# Mutating a minibinder against a DUF4304 domain-containing protein

The binder covers an exposed strand edge on its target, along with nearby loops and a short stretch of helix. This surface mixes hydrophobic and aromatic side chains with polar groups available for hydrogen bonding. The target is a DUF4304 domain-containing protein from the Terrabacteria group, and the sequence used may be just one domain of it.

Target sequence: MIGSPEVNKIIRKILSPVLRGNGFDKVKTRNNWADRDPCIWVLNIRAVKPHSFPSVSVSVWLGIYYKFISPDIPGRLLVDTDKDGKLIPKEWMCHIRNHLVLAELDQSKYTKSLRSSAEANRNDIWWIEPDGSNLEDVIHDIKIAFFNSRNSVV

Starting binder, 78 residues: DDDDDDEEYYEFYEEFKNKKGNRIEFSVVFKISKKKFKLFKKDFEKRKKRIKKTDSNEASLSLASEFMDEAYEKYMKK

Structure prediction before any mutation:
């Protein structure tokens, strides 16, 4: 059964270097920040093992947090800071949020275990096999999806 | 007197997809006048039409981010 250490290792090998090369100044495997004053861009990788399906679902969120929007709203949690005082918002605190879409829309090209209905397999969820056999393919597709989201090479 | 209205907290939430299926969510609470909030929403509807026509995540986020920068200058800058 594939676990978090294996997934994290491949993220750090394939995706994290791309993030550092594209302005992310704080790269922490599953949570990544680019301080682009007056905002902070957040890239979050969420991997979840669903209750009723043996594969691991992966989604990638890209968010933008605006420093000039006041945090003093009653009942709101404050944004964390790191030891240097820099803001590190969680992706769900971002004012603009979106999912990355699969780079290869036909995931069956590298994933054997997909949900039975097309609607359940959504174009913004990657599936990692329980044995991890497609792990590098999945992370590679996420890398391409991020790269296409930058539009910097095309 | 156009900008002398009392400021109140306004919640703004929008969720939609562009042509490629990229889901964009705006979730903001800000303190501005009722007059400015109405203008903000009018400006947003124009930008939303442009965002919905994009076919990449980069294009949609660029237009969304640009809108927020413009809205800051127009309605939130002190």
């Amino acid at each position: 059964m594939i676990g978090s250490p294996e997934v994290n290792k491949i993220i750090r090998k394939i995706l994290s270097p791309v993030l550092r090369g594209n302005g992310f100044d704080k790269v922490k495997t599953r949570n990544n920040w680019a301080d682009r004053d007056p905002c902070i861009w957040v890239l979050n990788i969420r991997a979840v093992k669903p209750h009723s399906f043996p594969s691991v679902s992966v989604s990638v969120w890209l968010g933008i947090y605006y420093k000039f929007i006041s945090p003093d709203i009653p009942g709101r949690l404050l944004v964390d800071t790191d030891k240097d005082g820099k803001l590190i918002p969680k992706e769900w605190m971002c004012h603009i949020r979106n999912h990355l879409v699969l780079a290869e829309l036909d995931q069956s090209k590298y994933t054997k275990s997909l949900r039975s209905s097309a609607e359940a397999n959504r174009n913004d969820i990657w599936w990692i096999e329980p044995d991890g056999s497609n792990l590098e393919d999945v992370i590679h597709d996420i890398k391409i999806a991020f790269f296409n989201s930058r539009n910097s090479v095309v | 007197d156009d900008d002398d209205d009392d400021e109140e907290y306004y919640e703004f939430y929008e969720e939609f997809k562009n042509k490629k299926g990229n889901r964009i969510e705006f979730s903001v609470v800000f303190k501005i006048s009722k007059k400015k909030f109405k203008l903000f929403k009018k400006d947003f509807e124009k930008r939303k039409k442009r965002i919905k026509k994009t076919d990449s995540n980069e294009a949609s986020l660029s237009l969304a981010s640009e809108f927020m920068d413009e809205a800051y200058e127009k309605y939130m800058k002190k």

The binder's second strand pairs with target H95 and R97, while its second helix lies across target Y66, F68, I96, N98 and S149. Every structure and binding change here comes from computation, not from experiment. Each mutant is built on the incumbent, the best design up to that point, and compared with it. Mutations always refer to the binder.

1. Y9M with L61R is predicted to be strongly deleterious. In the incumbent, Y9 on the first strand rests against target I73, and L61 on the second helix against target N98. The mutant cannot be placed reliably, so its contacts are unknown. A charged arginine may fit poorly in the leucine's space, but the lost aromatic ring could matter too.

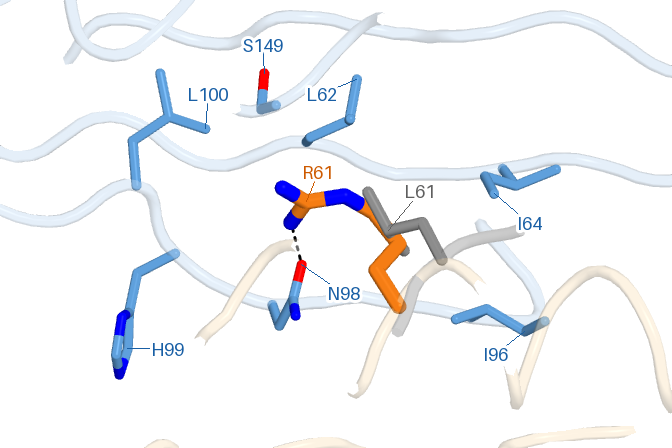
L61R near target I96, N98 and S149, with the old side chain in gray, the new one in orange and target residues in blue. Throughout, dashed lines are the polar contacts of just the one model drawn; the text counts only contacts that most of the models share.

2. With V28T and A64L, predicted affinity decreases sharply. V28 on the second strand normally meets target I69 and H95, and A64 on the second helix meets target I96. No dependable complex emerges. Threonine puts a hydroxyl into a largely nonpolar contact, and leucine needs much more room than alanine, so either could be responsible.

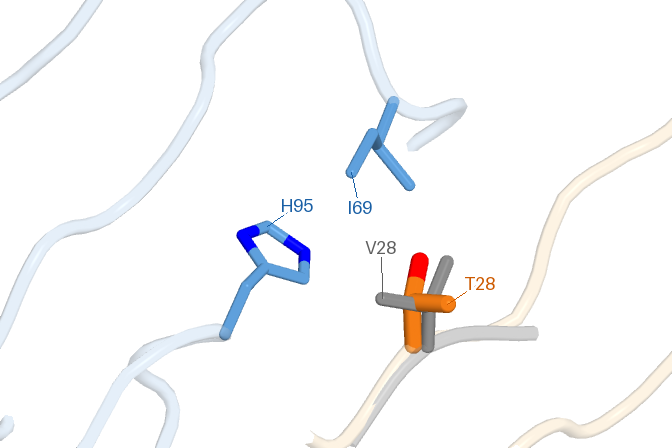
V28T beside target I69 and H95.

3. Combining F26L and V28T is predicted to destabilize the complex severely. Both sit on the second strand, where F26 leans on target I96 and V28 on target I69 and H95. The binder's position becomes uncertain, perhaps because the pair removes nonpolar surface from one face of the strand. V28T has now appeared in two poor mutants, though never alone.

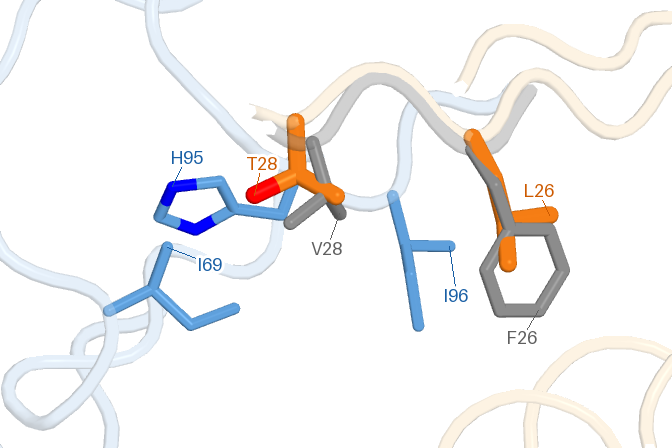
V28T and F26L with target I69, H95 and I96.

4. E25D plus L61N is predicted to be highly deleterious. E25 pairs its backbone with target R97 and forms a salt bridge to it. Aspartate keeps the charge but shortens the reach, while asparagine makes the helix's contact with target N98 polar. Without a trustworthy model of the complex, the two effects cannot be separated.

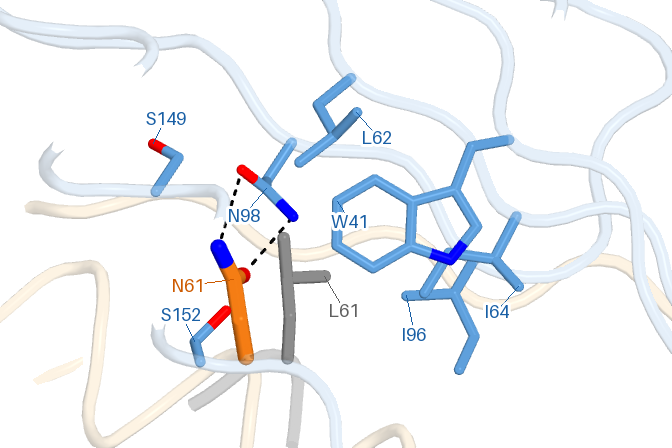
L61N among target W41, I64, I96 and N98.

5. Predicted affinity decreases steeply for F26L with N57V. On the second helix, N57 hydrogen bonds to target N98 and S149, which a valine side chain cannot do. Leucine, meanwhile, takes away the ring that covers target I96. Both are plausible costs, although the mutant settles into no clear binding position in which to check them.

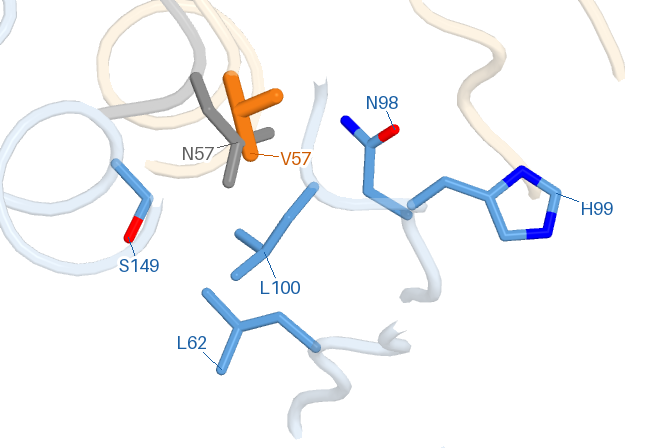
N57V near target N98, H99 and S149.

6. The helix mutations L61N and S65V are predicted to destabilize the complex greatly. They replace the leucine against target N98 and remove the hydroxyl that bonds to target Y66. Valine also branches close to the backbone, which helices tend to disfavor. Again the binder cannot be positioned with confidence.

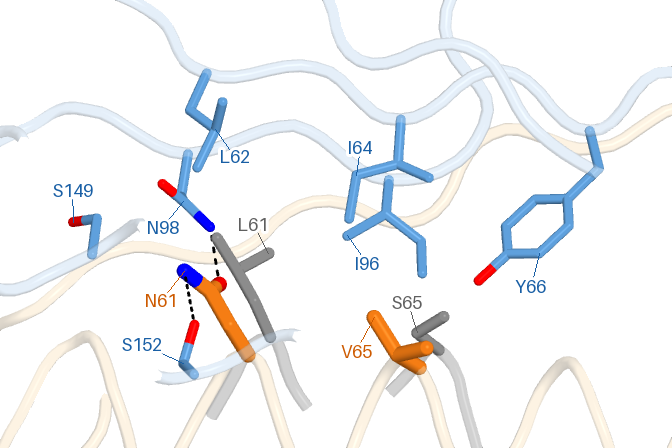
L61N and S65V with target I64, Y66, I96 and N98.

7. S27D with S65A is predicted to be neutral, and the incumbent stays. On the second strand, D27 keeps serine's backbone hydrogen bond with target H95, a bond that needs no particular side chain. A65 gives up the hydrogen bond to target Y66 and only grazes target I64, Y66 and I96. That bond therefore looks dispensable, unless the aspartate masks its loss.

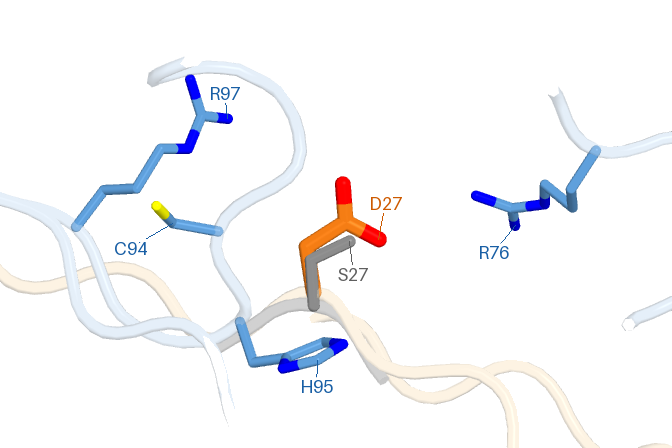
S27D near target R76, H95 and R97.

8. E58A together with M68I is predicted to be beneficial, and this mutant becomes the incumbent. Both lie on the second helix. E58 lay against target S149, R150 and N151, whereas A58 keeps S149 and makes a backbone hydrogen bond with target N148, suggesting that a small side chain permits a closer approach. I68 retains methionine's contacts with target Y66 and I96 and adds target F68, although binder M76 loses touch with that ring. Either mutation could supply the gain, and both are carried forward.

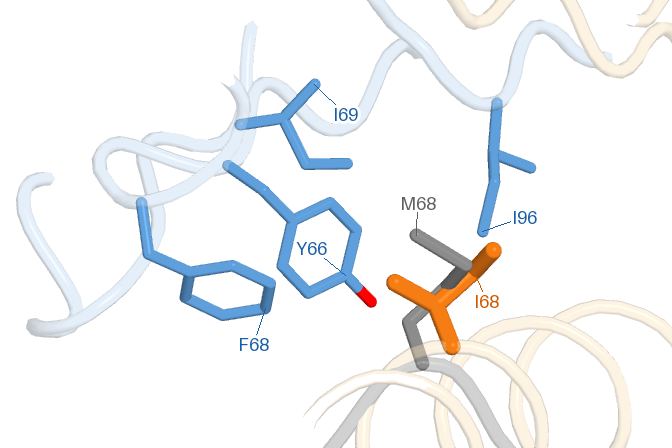
M68I beside target Y66, F68, I69 and I96.

9. N57D and L61Y bring a large decrease in predicted affinity. In the new incumbent, both N57 and L61 contact target N98 and S149. Aspartate cannot donate a hydrogen bond as asparagine does, and tyrosine may be too bulky for the leucine's place. These remain guesses, since the predicted arrangement is unreliable.

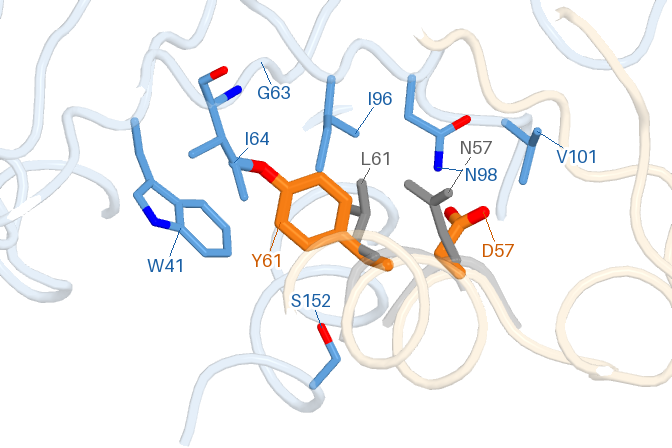
L61Y and N57D near target W41, I96, N98 and V101.

10. Pairing N57D with L61I is predicted to be deleterious. D57 loses the hydrogen bonds to target N98 and S149, and merely brushes the target from N98 to V101. I61 still meets target N98, but both it and binder A58 lose contact with target S149. This end of the helix appears to loosen, though the complex stays well defined, unlike with tyrosine at 61.

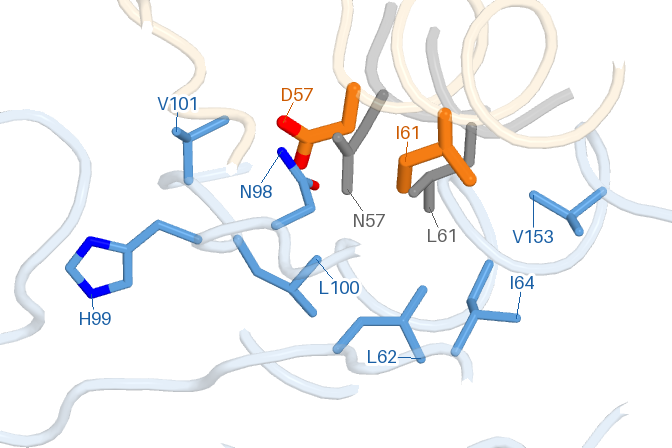
N57D and L61I with target N98, H99, L100 and V101.

11. F26T with L61T is predicted to be very deleterious. Small, polar threonines replace the large hydrophobic side chains against target I96 and against target N98 and S149. No convincing complex results, plausibly because both the strand and the helix lose much of their nonpolar contact surface.

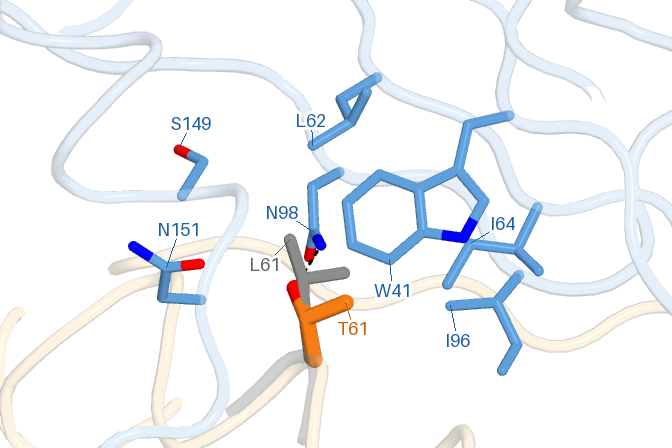
L61T among target W41, I96, N98 and S149.

12. A major decrease in predicted affinity follows R23L and F26N. On the second strand, R23 hydrogen bonds to target N98 through its backbone and also bonds to target H99. Leucine has no polar side chain to offer there, while asparagine at 26 would face the hydrophobic target I96. The binder's placement is too uncertain to show which matters more.

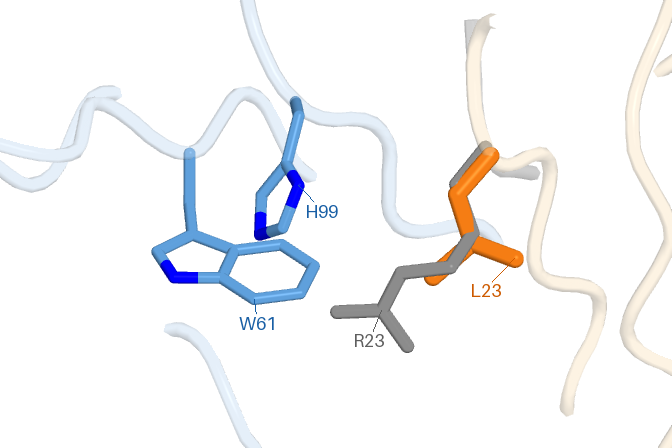
R23L near target W61 and H99, with the mutant laid onto the earlier design's pose.

13. Y9F plus N57D is predicted to destabilize the complex. F9 touches target I73 and P74 just as tyrosine does in the incumbent, so the hydroxyl seems unnecessary for that contact. D57 again forfeits the hydrogen bonds to target N98 and S149, and binder R23 loses its backbone bond to target N98. The repeated pattern makes N57D the likelier cause.

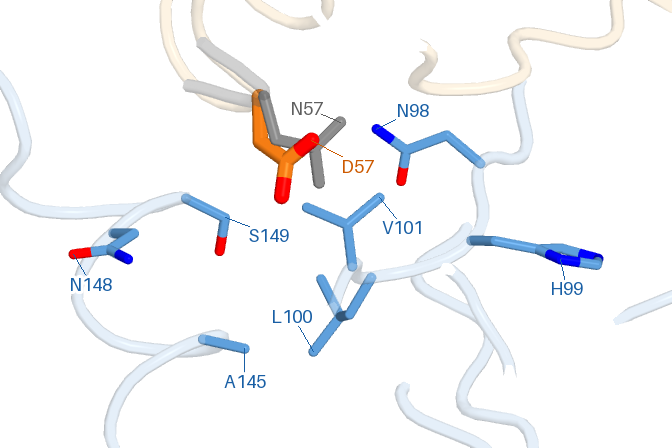
N57D near target N98, H99, L100 and S149.

14. For R23K with E25D, predicted affinity decreases. K23 keeps the backbone bond to target N98 but loses arginine's bond to target H99. D25 preserves the backbone pairing, close contact and salt bridge with target R97. The missing H99 bond is the visible difference, although a subtler cost from the shorter acid cannot be excluded.

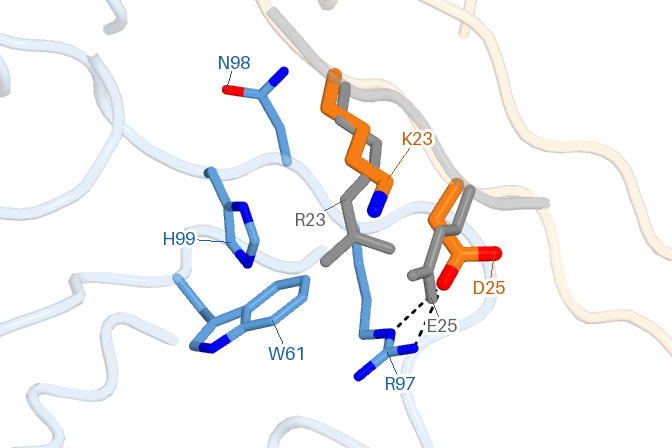
E25D and R23K with target W61, R97, N98 and H99.

15. V28F and V29T are predicted to stabilize the complex, and both pass into a new incumbent. On the second strand, F28 meets target I69 and H95 as valine did, presumably with more nonpolar surface. T29 keeps the contact with target I73 and adds a hydrogen bond to target R76, fitting for a side chain shaped like valine but carrying a hydroxyl. Elsewhere, binder I24 reaches target I96, the backbone of binder A58 bonds to target S152, and binder M76 regains target F68. Neither mutation can claim the credit alone.

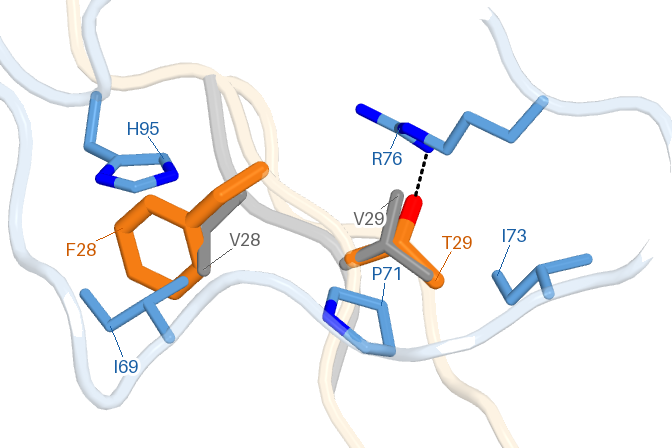
V29T and V28F beside target I69, I73, R76 and H95.

16. R23Q with A58V leaves predicted affinity essentially unchanged, so neither is kept. Q23 trades arginine's bonds for a backbone pairing with target H99. V58 touches target F146 in place of N148, S149 and S152. Binder N57 loses its hydrogen bonds, and binder T29 its bond to target R76. However, binder N22 now bonds to target N98 and the H99 backbone, and binder K20 meets target V101. These gains may offset the losses.

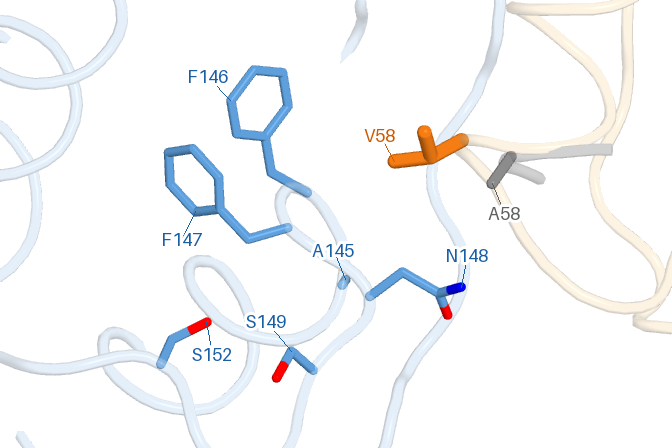
A58V near target F146, N148, S149 and S152.

17. F28H combined with A58Y is predicted to be severely deleterious. Histidine keeps a ring beside target I69 and H95 but makes it polar. Tyrosine adds considerable bulk where alanine sits close to target N148, S149 and S152. Polarity or crowding could explain the result, but there is no reliable bound structure to decide between them.

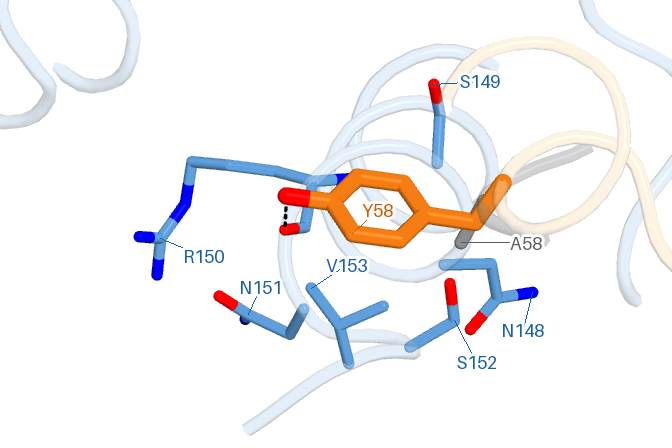
A58Y with target N148, S149, R150 and S152.

18. With F26I and N57S, predicted affinity decreases. I26 still rests against target I96, though neighboring binder E25 loses its close packing with target R97. S57 only skims target N98, H99 and S149, and makes neither of asparagine's hydrogen bonds. Serine may be too short to bridge them, and the smaller residue at 26 may add to the cost.

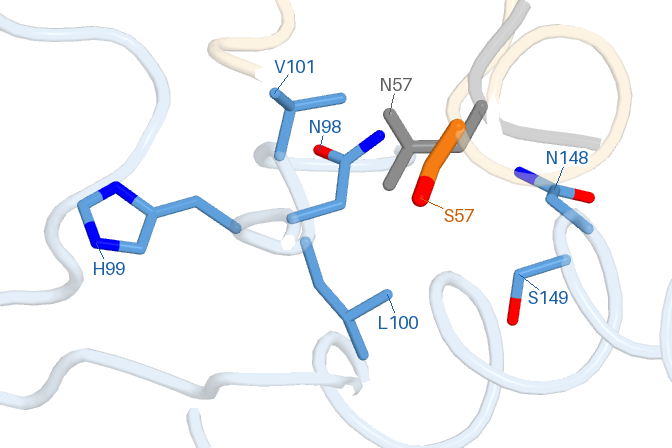
N57S near target N98, H99 and S149.

The best design overall is mutant 15, which carries V28F, V29T, E58A and M68I. Its interface is modelled with confidence, and its predicted binding is far better than that of the starting binder.

Final binder: DDDDDDEEYYEFYEEFKNKKGNRIEFSFTFKISKKKFKLFKKDFEKRKKRIKKTDSNAASLSLASEFIDEAYEKYMKK

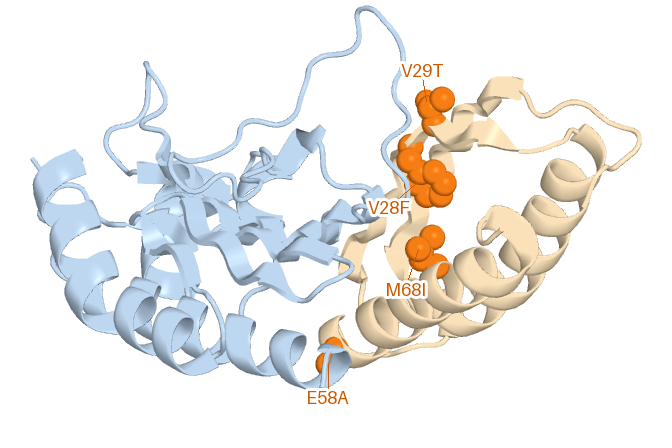
The final complex, with the target in pale blue, the binder in pale orange and the side chains that differ from the start as orange spheres.

What does this target want from a binder? Since the mutations came in pairs, preferences at single positions are inferences. The predictions favor a strand that pairs with target H95 and R97 through binder positions 27 and 25, with glutamate at 25 for the salt bridge. They favor phenylalanine at binder 26 and 28 to cover target I96, I69 and H95, and threonine at 29 to meet target I73 and R76. Arginine at binder 23 reaches target H99, though glutamine is tolerated in one rearranged interface.

On the binder's helix, the predictions favor asparagine at 57 to bond with target N98 and S149, and a small residue at 58 near target N148 to S152. Leucine at 61 lies against target W41 and N98 in the final model, and every mutant that replaces it fares worse. Alanine at binder 64 and isoleucine at 68 cover target I96, with binder I68, Y72 and M76 gathering around target F68. Binder 27 accepts aspartate and 65 accepts alanine, at least together.

The predictions argue against polar side chains at binder 26 and 28, against replacing N57 or L61, and, more tentatively, against bulky residues at 58 and 64.